# Designing a minibinder against a PEGA domain protein

The target is a PEGA domain-containing protein from Pseudonocardiaceae, or possibly one domain of it.

Target sequence: MTEPTTTTNLEVEINYGQLYVYSVEPWADDPEGHNAVLRALDDAYDSGRFVGVSEGLIDFLSAVQWNFHAPMSVEVWEAEPPADEQNWDHVADVDLDVPDGSLKFEGSGGRPPIECTVPSGLYRVRLAGRGYNEARAGVEGMDSYRTQLWPRERPAQPETRKCWPGWLTGANRQ

Starting binder, a helical chain of 71 residues: MTPEEFIKRFGPEELYIYLYSVYKKYLFKNGLSSSDKEAFEKFFKVYEKIFEKYGKGDYPKMLEEIEKELD

Predicted starting complex, target first:
Amino acid sequence: MTEPTTTTNLEVEINYGQLYVYSVEPWADDPEGHNAVLRALDDAYDSGRFVGVSEGLIDFLSAVQWNFHAPMSVEVWEAEPPADEQNWDHVADVDLDVPDGSLKFEGSGGRPPIECTVPSGLYRVRLAGRGYNEARAGVEGMDSYRTQLWPRERPAQPETRKCWPGWLTGANRQ
Amino acid sequence: MTPEEFIKRFGPEELYIYLYSVYKKYLFKNGLSSSDKEAFEKFFKVYEKIFEKYGKGDYPKMLEEIEKELD
């Protein structure tokens, strides 16, 4: 409850503000691969979540254009972790099935994905990013990310837990 | 615009996932609908102007300039 079962530290690639997260390749039946990514981009922006989902694909949109060695912490939990959005710029919850026990993080630039082994299962995933204000101020390499997974009992809709204020316009300000 | 309609307008040789992301971000920041044809035409005119400057030679810089121009 108060700590993850497993924590794995990775380096991931943020490539033109995008990071793909998936288990079974979402483009196996789509030779061009564009449909899954474009649908996830629609979902990310139309919802204002900046984390988009399409079938089997999560497209995480960072405010940081480039970081080829971005720290990513992957935590496997027995149940939903405690809320800590105050420590992050951007937080969203989405569903992800991991039937093959392999969680993959792939930059949009065509390099092979970074793989993290997790138990096979049906998950709720909390994705978080920070360092966005530093990047806006021109300070590079301060961004870092976290992925938390816990078994889900039922499907749920994607949920924004925190949106970075730097993305908000007058029409979307609260 | 649907993703397919967007790709058709820009021609077969562009890396459309990045252009599409810039377009959708522009819509979001301005509270505009994807069905707003005037919003798309404004985006396309900005793209044409800046593509003349950079072409295929510096795609990341072209995308940054498009974002700045749409701000």

The target site includes a helix bearing hydrophobic Leu38 and Leu41, aromatic Tyr45, and acidic Asp42 and Asp46. Nearby loops contribute Tyr16, Phe50, Trp66 and Ser108. The binder faces this surface mainly with its second helix.

All structures and binding changes here are computed predictions, not laboratory measurements. Each round mutates the baseline, the best design so far, and is compared with it.

## Round 1

What happens when the binder changes lysine 24 to tyrosine and lysine 29 to valine?

The pair is predicted to be very damaging. Binder Lys24 forms salt bridges with target Asp42 and Asp46, while Lys29 only grazes target Thr169. The variant cannot be placed reliably, but losing the charge beside those aspartates is a plausible cause.

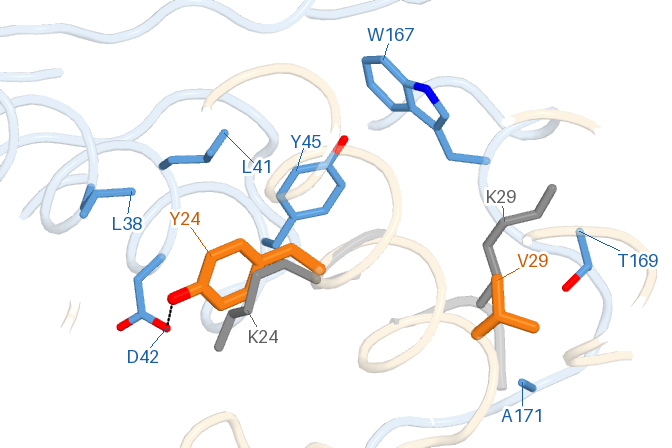
Lysine 24 to tyrosine and lysine 29 to valine, with old side chains gray, new ones orange, and target residues, including Asp42 and Thr169, blue. Only one of the repeated predictions is pictured each time, with dashes for its possible hydrogen bonds; a bond that most other predictions lack is treated as absent in the text.

## Round 2

How does the binder fare with isoleucine 17 to valine and serine 21 to lysine?

It is predicted to bind far worse, with no dependable pose. In the baseline, Ile17 rests against target His34, Val37 and Leu38, and Ser21 hydrogen-bonds to target Tyr45. Valine may leave a gap, or the long, charged lysine may not fit.

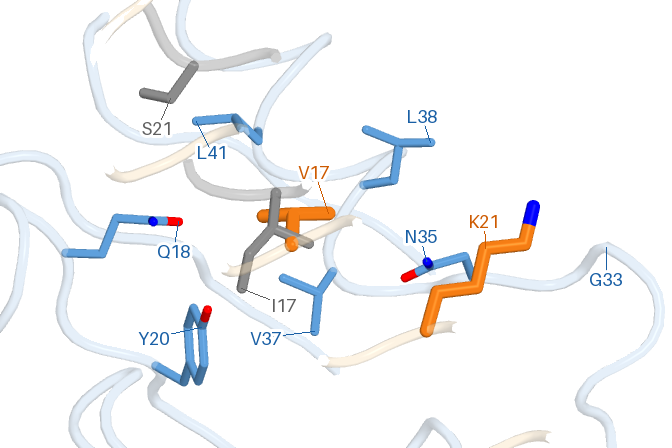
Isoleucine 17 to valine and serine 21 to lysine, with target Val37, Leu38 and Leu41.

## Round 3

What follows from phenylalanine 28 to arginine with leucine 63 to phenylalanine?

A large predicted loss follows. Binder Phe28 lies against target Gly48, Phe50 and Trp167, and Leu63 meets target Tyr16. The new contacts are uncertain, though a charged arginine may suit the largely aromatic patch poorly.

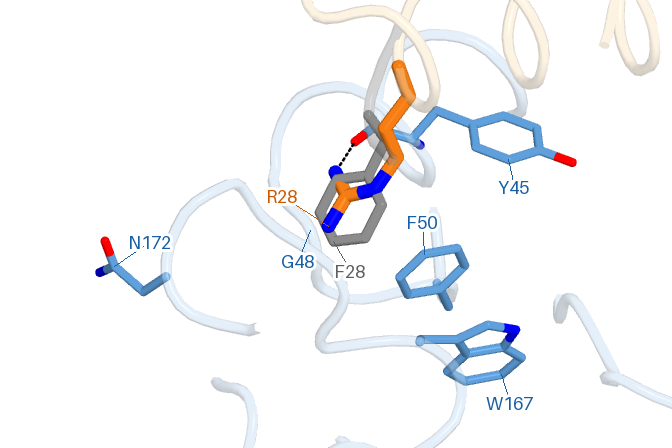
Phenylalanine 28 to arginine, with target Gly48, Phe50 and Trp167.

## Round 4

What is the effect of lysine 25 to glutamate plus phenylalanine 28 to isoleucine?

The modelled interaction gets much weaker, leaving no trustworthy arrangement to inspect. Binder Lys25 originally leans on target Tyr45. Glutamate might be repelled by the acidic target helix, while isoleucine, although hydrophobic, lacks phenylalanine's flat ring.

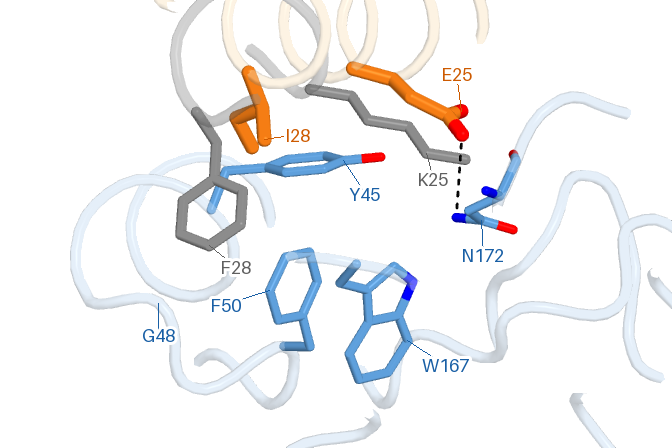
Lysine 25 to glutamate and phenylalanine 28 to isoleucine, with target Tyr45 and Phe50.

## Round 5

How do tyrosine 18 to lysine and leucine 63 to phenylalanine affect the design?

They are predicted to be harmful. Both binder positions still touch target Tyr16, but Lys18 loses the tyrosine's packing and hydrogen bonds with target Ser108, which may explain the decline. Binder Ser21 also loses its bond to target Tyr45, and Phe28 trades target Gly48 for Tyr45. Since Phe63 permits a defined pose here, Arg28 looks the likelier culprit in round 3.

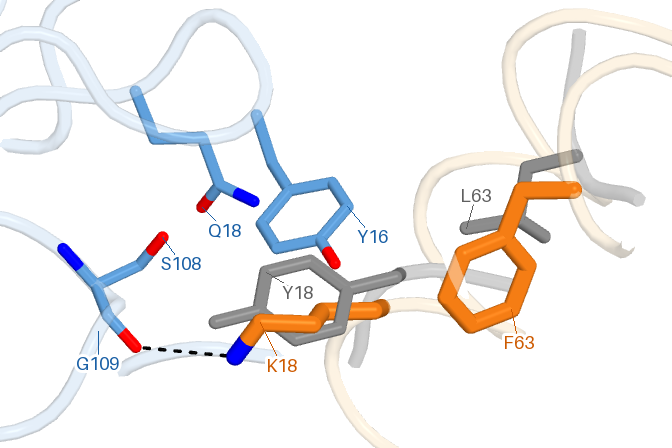
Tyrosine 18 to lysine and leucine 63 to phenylalanine, with target Tyr16 and Ser108.

## Round 6

What comes of tyrosine 18 to asparagine together with phenylalanine 28 to isoleucine?

The variant is predicted to bind much worse, and its placement is unresolved. Two binder rings disappear, one from target Tyr16 and Ser108, the other from the patch around target Phe50. The smaller replacements probably cannot cover those surfaces.

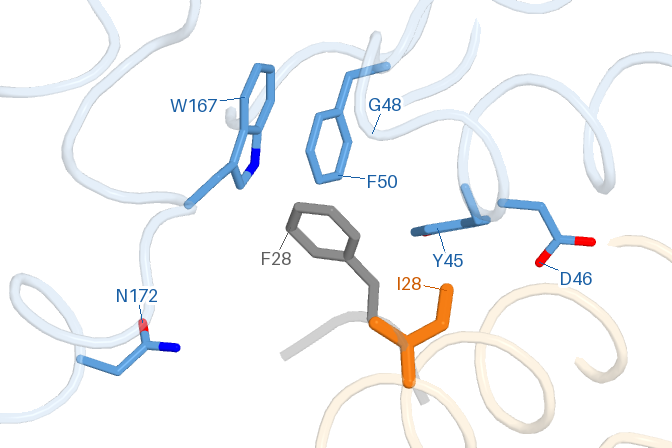
Phenylalanine 28 to isoleucine, with target Gly48, Phe50 and Trp167.

## Round 7

How does the design respond to lysine 24 to tyrosine and glycine 31 to leucine?

The predicted loss is large, and no clear binding geometry emerges. Tyrosine again removes the charge that pairs with target Asp42 and Asp46. Binder Gly31 merely brushes target Ala171, but leucine could also strain its loop.

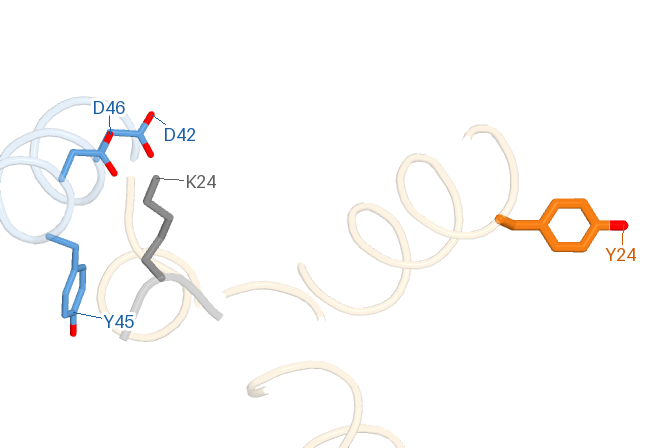
Lysine 24 to tyrosine, overlaid on the baseline pose, with target Asp42, Tyr45 and Asp46.

## Round 8

What do phenylalanine 28 to methionine and glycine 31 to tyrosine do?

They are predicted to be strongly harmful. Flexible methionine may be a poor substitute for a ring against target Phe50 and Trp167, and tyrosine adds bulk to the binder's loop. Without a credible pose, both explanations remain tentative.

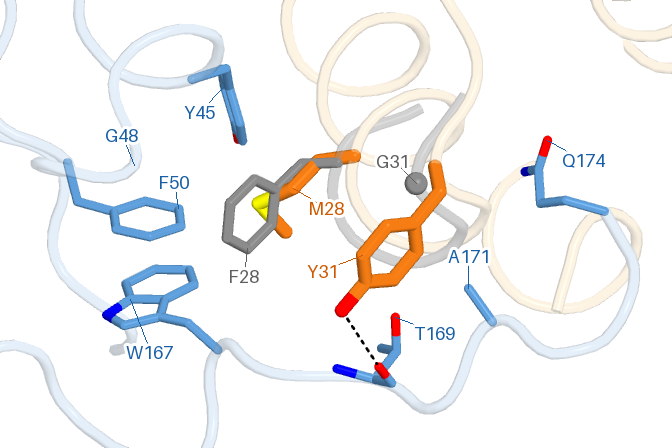
Phenylalanine 28 to methionine and glycine 31 to tyrosine, with target Phe50, Trp167 and Ala171.

## Round 9

Where does tyrosine 20 to tryptophan, paired with lysine 24 to tyrosine, lead?

The modelled interaction becomes far weaker, with no settled pose. Baseline Tyr20 covers target Leu38 and Leu41 and hydrogen-bonds to Asp42, so that aspartate loses both its hydroxyl partner and its charged partner. Tyr24 has now fared badly with three different companions, which points toward a need for the lysine.

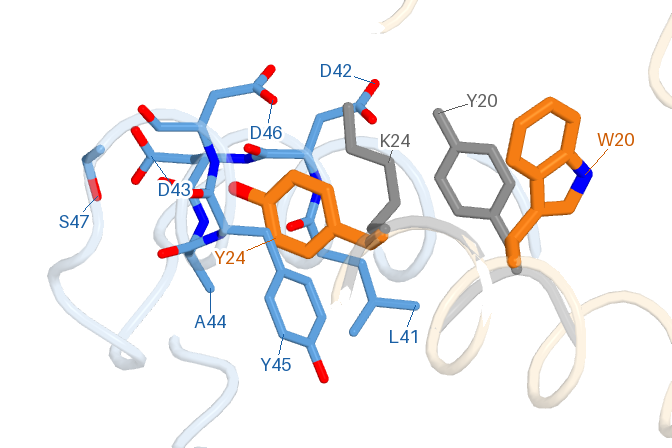
Tyrosine 20 to tryptophan and lysine 24 to tyrosine, overlaid on the baseline pose, with target Leu41, Asp42 and Asp46.

## Round 10

What if phenylalanine 28 to arginine comes with leucine 63 to valine?

This is predicted to be severely damaging, and the new contacts cannot be assigned. Shorter valine may not reach target Tyr16. However, Arg28 does poorly whether binder position 63 grows or shrinks, suggesting that the lost ring matters more.

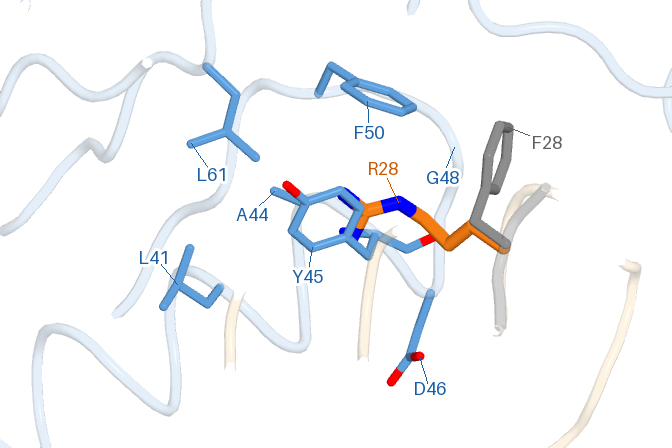
Phenylalanine 28 to arginine, overlaid on the baseline pose, with target Tyr45, Gly48 and Phe50.

## Round 11

How do tyrosine 18 to isoleucine and glutamate 67 to tyrosine turn out?

The design is predicted to bind far worse and has no reliable orientation. Isoleucine's side chain cannot hydrogen-bond to target Ser108 as tyrosine's does. Binder Glu67 only skims target Tyr16 and Gln65, though a ring there might crowd them.

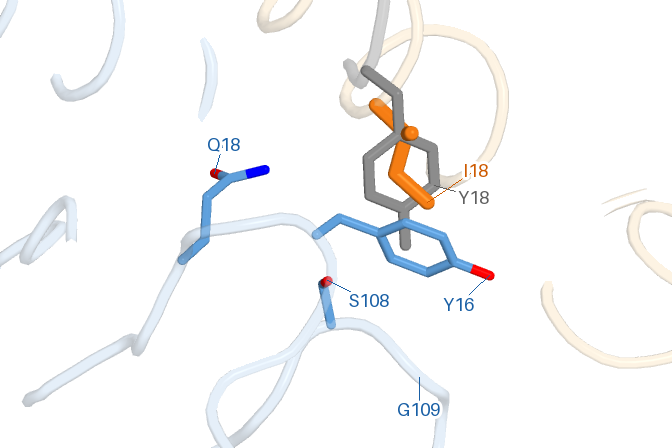
Tyrosine 18 to isoleucine, with target Tyr16 and Ser108.

## Round 12

What results from proline 12 to glutamate and lysine 29 to glutamine?

The pair is predicted to be advantageous, and both mutations enter the baseline, unchanged until now. Where binder Lys29 scarcely reaches target Thr169, Gln29 makes a backbone-to-backbone hydrogen bond with target Ala171. That bond needs no particular side chain, so glutamine's influence may be indirect. Binder loop position 12 has no steady target contact before or after, so contacts cannot explain any part it plays.

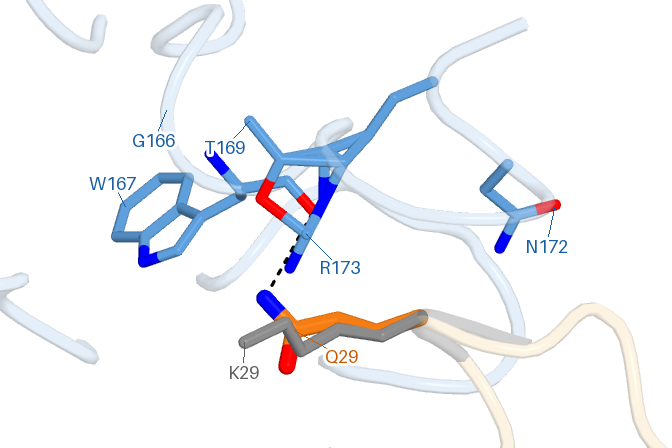
Lysine 29 to glutamine, with target Trp167, Thr169 and Asn172.

## Round 13

What happens with serine 21 to asparagine and glutamate 64 to methionine?

The modelled interaction gets stronger, and both mutations are carried forward. Binder Asn21 keeps serine's contact with target Leu41 and hydrogen bond to Tyr45, while adding packing against Tyr45 and a bond to the target Tyr16 backbone. Its amide seems able to bridge the two tyrosines without the length or charge of round 2's lysine.

Binder Met64 settles against target Trp66, a suitable hydrophobic partner, where glutamate has no lasting contact. Meanwhile, binder Phe28 gains target Tyr45 and loses Trp167. Either mutation could account for the gain.

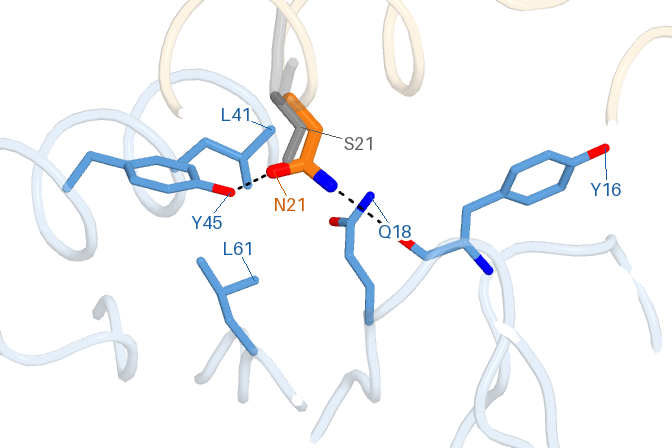
Serine 21 to asparagine, with target Tyr16, Leu41 and Tyr45.

## Round 14

How does this baseline respond to phenylalanine 10 to methionine and glutamate 14 to arginine?

The result is a predicted loss, so neither is kept. Unlike glutamate, binder Arg14 reaches the target, bonding to the Ser108 backbone and touching Gly109; position 10 makes no steady contact either way. But binder Pro3 and Ile7 leave target Leu38, and Met64 leaves target Trp66. The lost packing may outweigh the new bond.

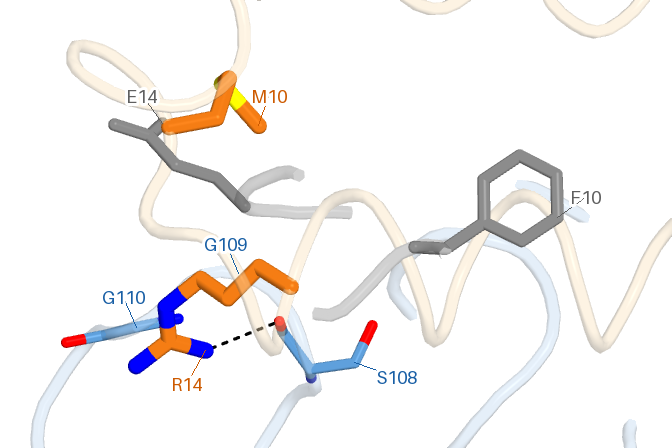
Phenylalanine 10 to methionine and glutamate 14 to arginine, with the old binder overlaid on the new pose beside target Ser108 and Gly109.

## Round 15

What about glutamate 14 to arginine with aspartate 71 to asparagine?

This variant is predicted to bind worse, and the baseline stands. Binder Arg14 again touches target Gly109, while position 71 still lacks a steady partner. Binder Pro3 and Ile7 again lose target Leu38, suggesting that arginine shifts the binder's first helix.

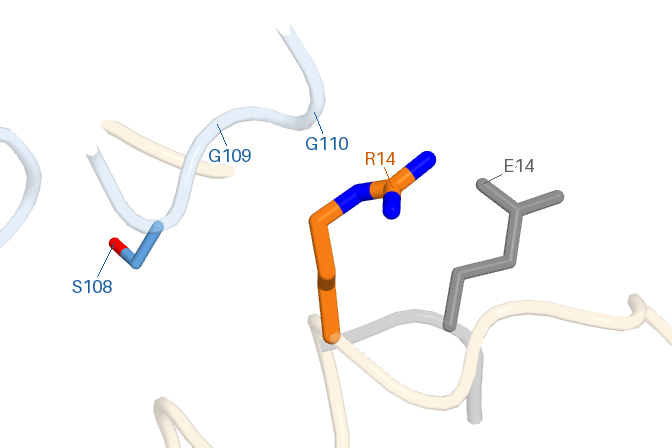
Glutamate 14 to arginine, with the old binder overlaid on the new pose beside target Ser108 and Gly109.

## Round 16

What is the effect of tyrosine 18 to histidine and glutamine 29 to lysine?

The pair is predicted to be tolerated, performing about the same, so the baseline stays. Binder His18 preserves tyrosine's packing with target Tyr16 and Ser108 and its bond to the Ser108 backbone, and adds a bond to target Gln18. Binder Gln29, by now bonded to and resting on target Thr169, gives way to a lysine that only grazes target Gly170 and Ala171. Binder Met64 also loses target Trp66. Gains and losses may cancel, or both may be small.

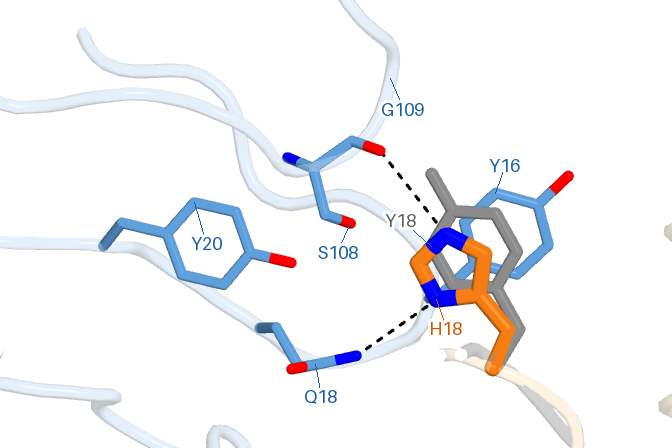
Tyrosine 18 to histidine, with target Tyr16, Gln18 and Ser108.

## What the target wants

The best design comes from round 13. It carries proline 12 to glutamate, serine 21 to asparagine, lysine 29 to glutamine and glutamate 64 to methionine. It is predicted to bind better than the start, with a confidently modelled interface.

Final sequence: MTPEEFIKRFGEEELYIYLYNVYKKYLFQNGLSSSDKEAFEKFFKVYEKIFEKYGKGDYPKMLMEIEKELD

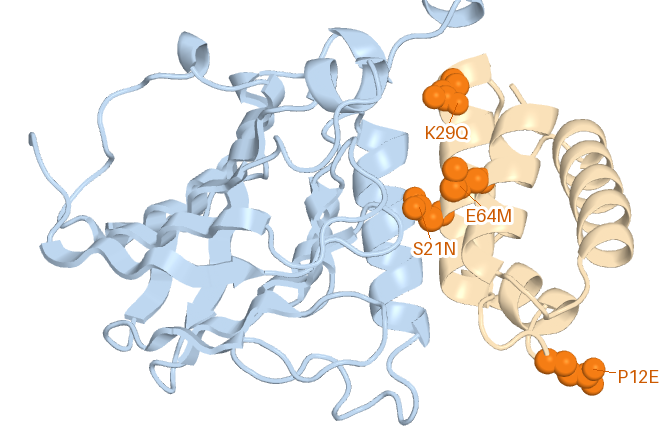
The final complex, with the target pale blue, the binder pale orange, and side chains that differ from the start as orange spheres.

The predictions favor an interface carried by the binder's second helix, although paired mutations make each preference an inference. Position 18 appears to need a ring that can hydrogen-bond, such as tyrosine or histidine, beside target Tyr16 and Ser108. Position 21 suits a compact polar side chain, position 24 a positive charge facing target Asp42 and Asp46, and position 28 a phenylalanine against target Tyr45 and Phe50.

Around that core, the predictions favor covering target Leu38 with binder Pro3, Ile7, Tyr16, Ile17 and Tyr20, and meeting target Tyr16 and Trp66 with nonpolar binder residues 60, 63 and 64. They argue against tyrosine at binder position 24, lysine at 21, nonaromatic replacements at 18 or 28, and arginine at 14, whose new contacts come with lost packing elsewhere.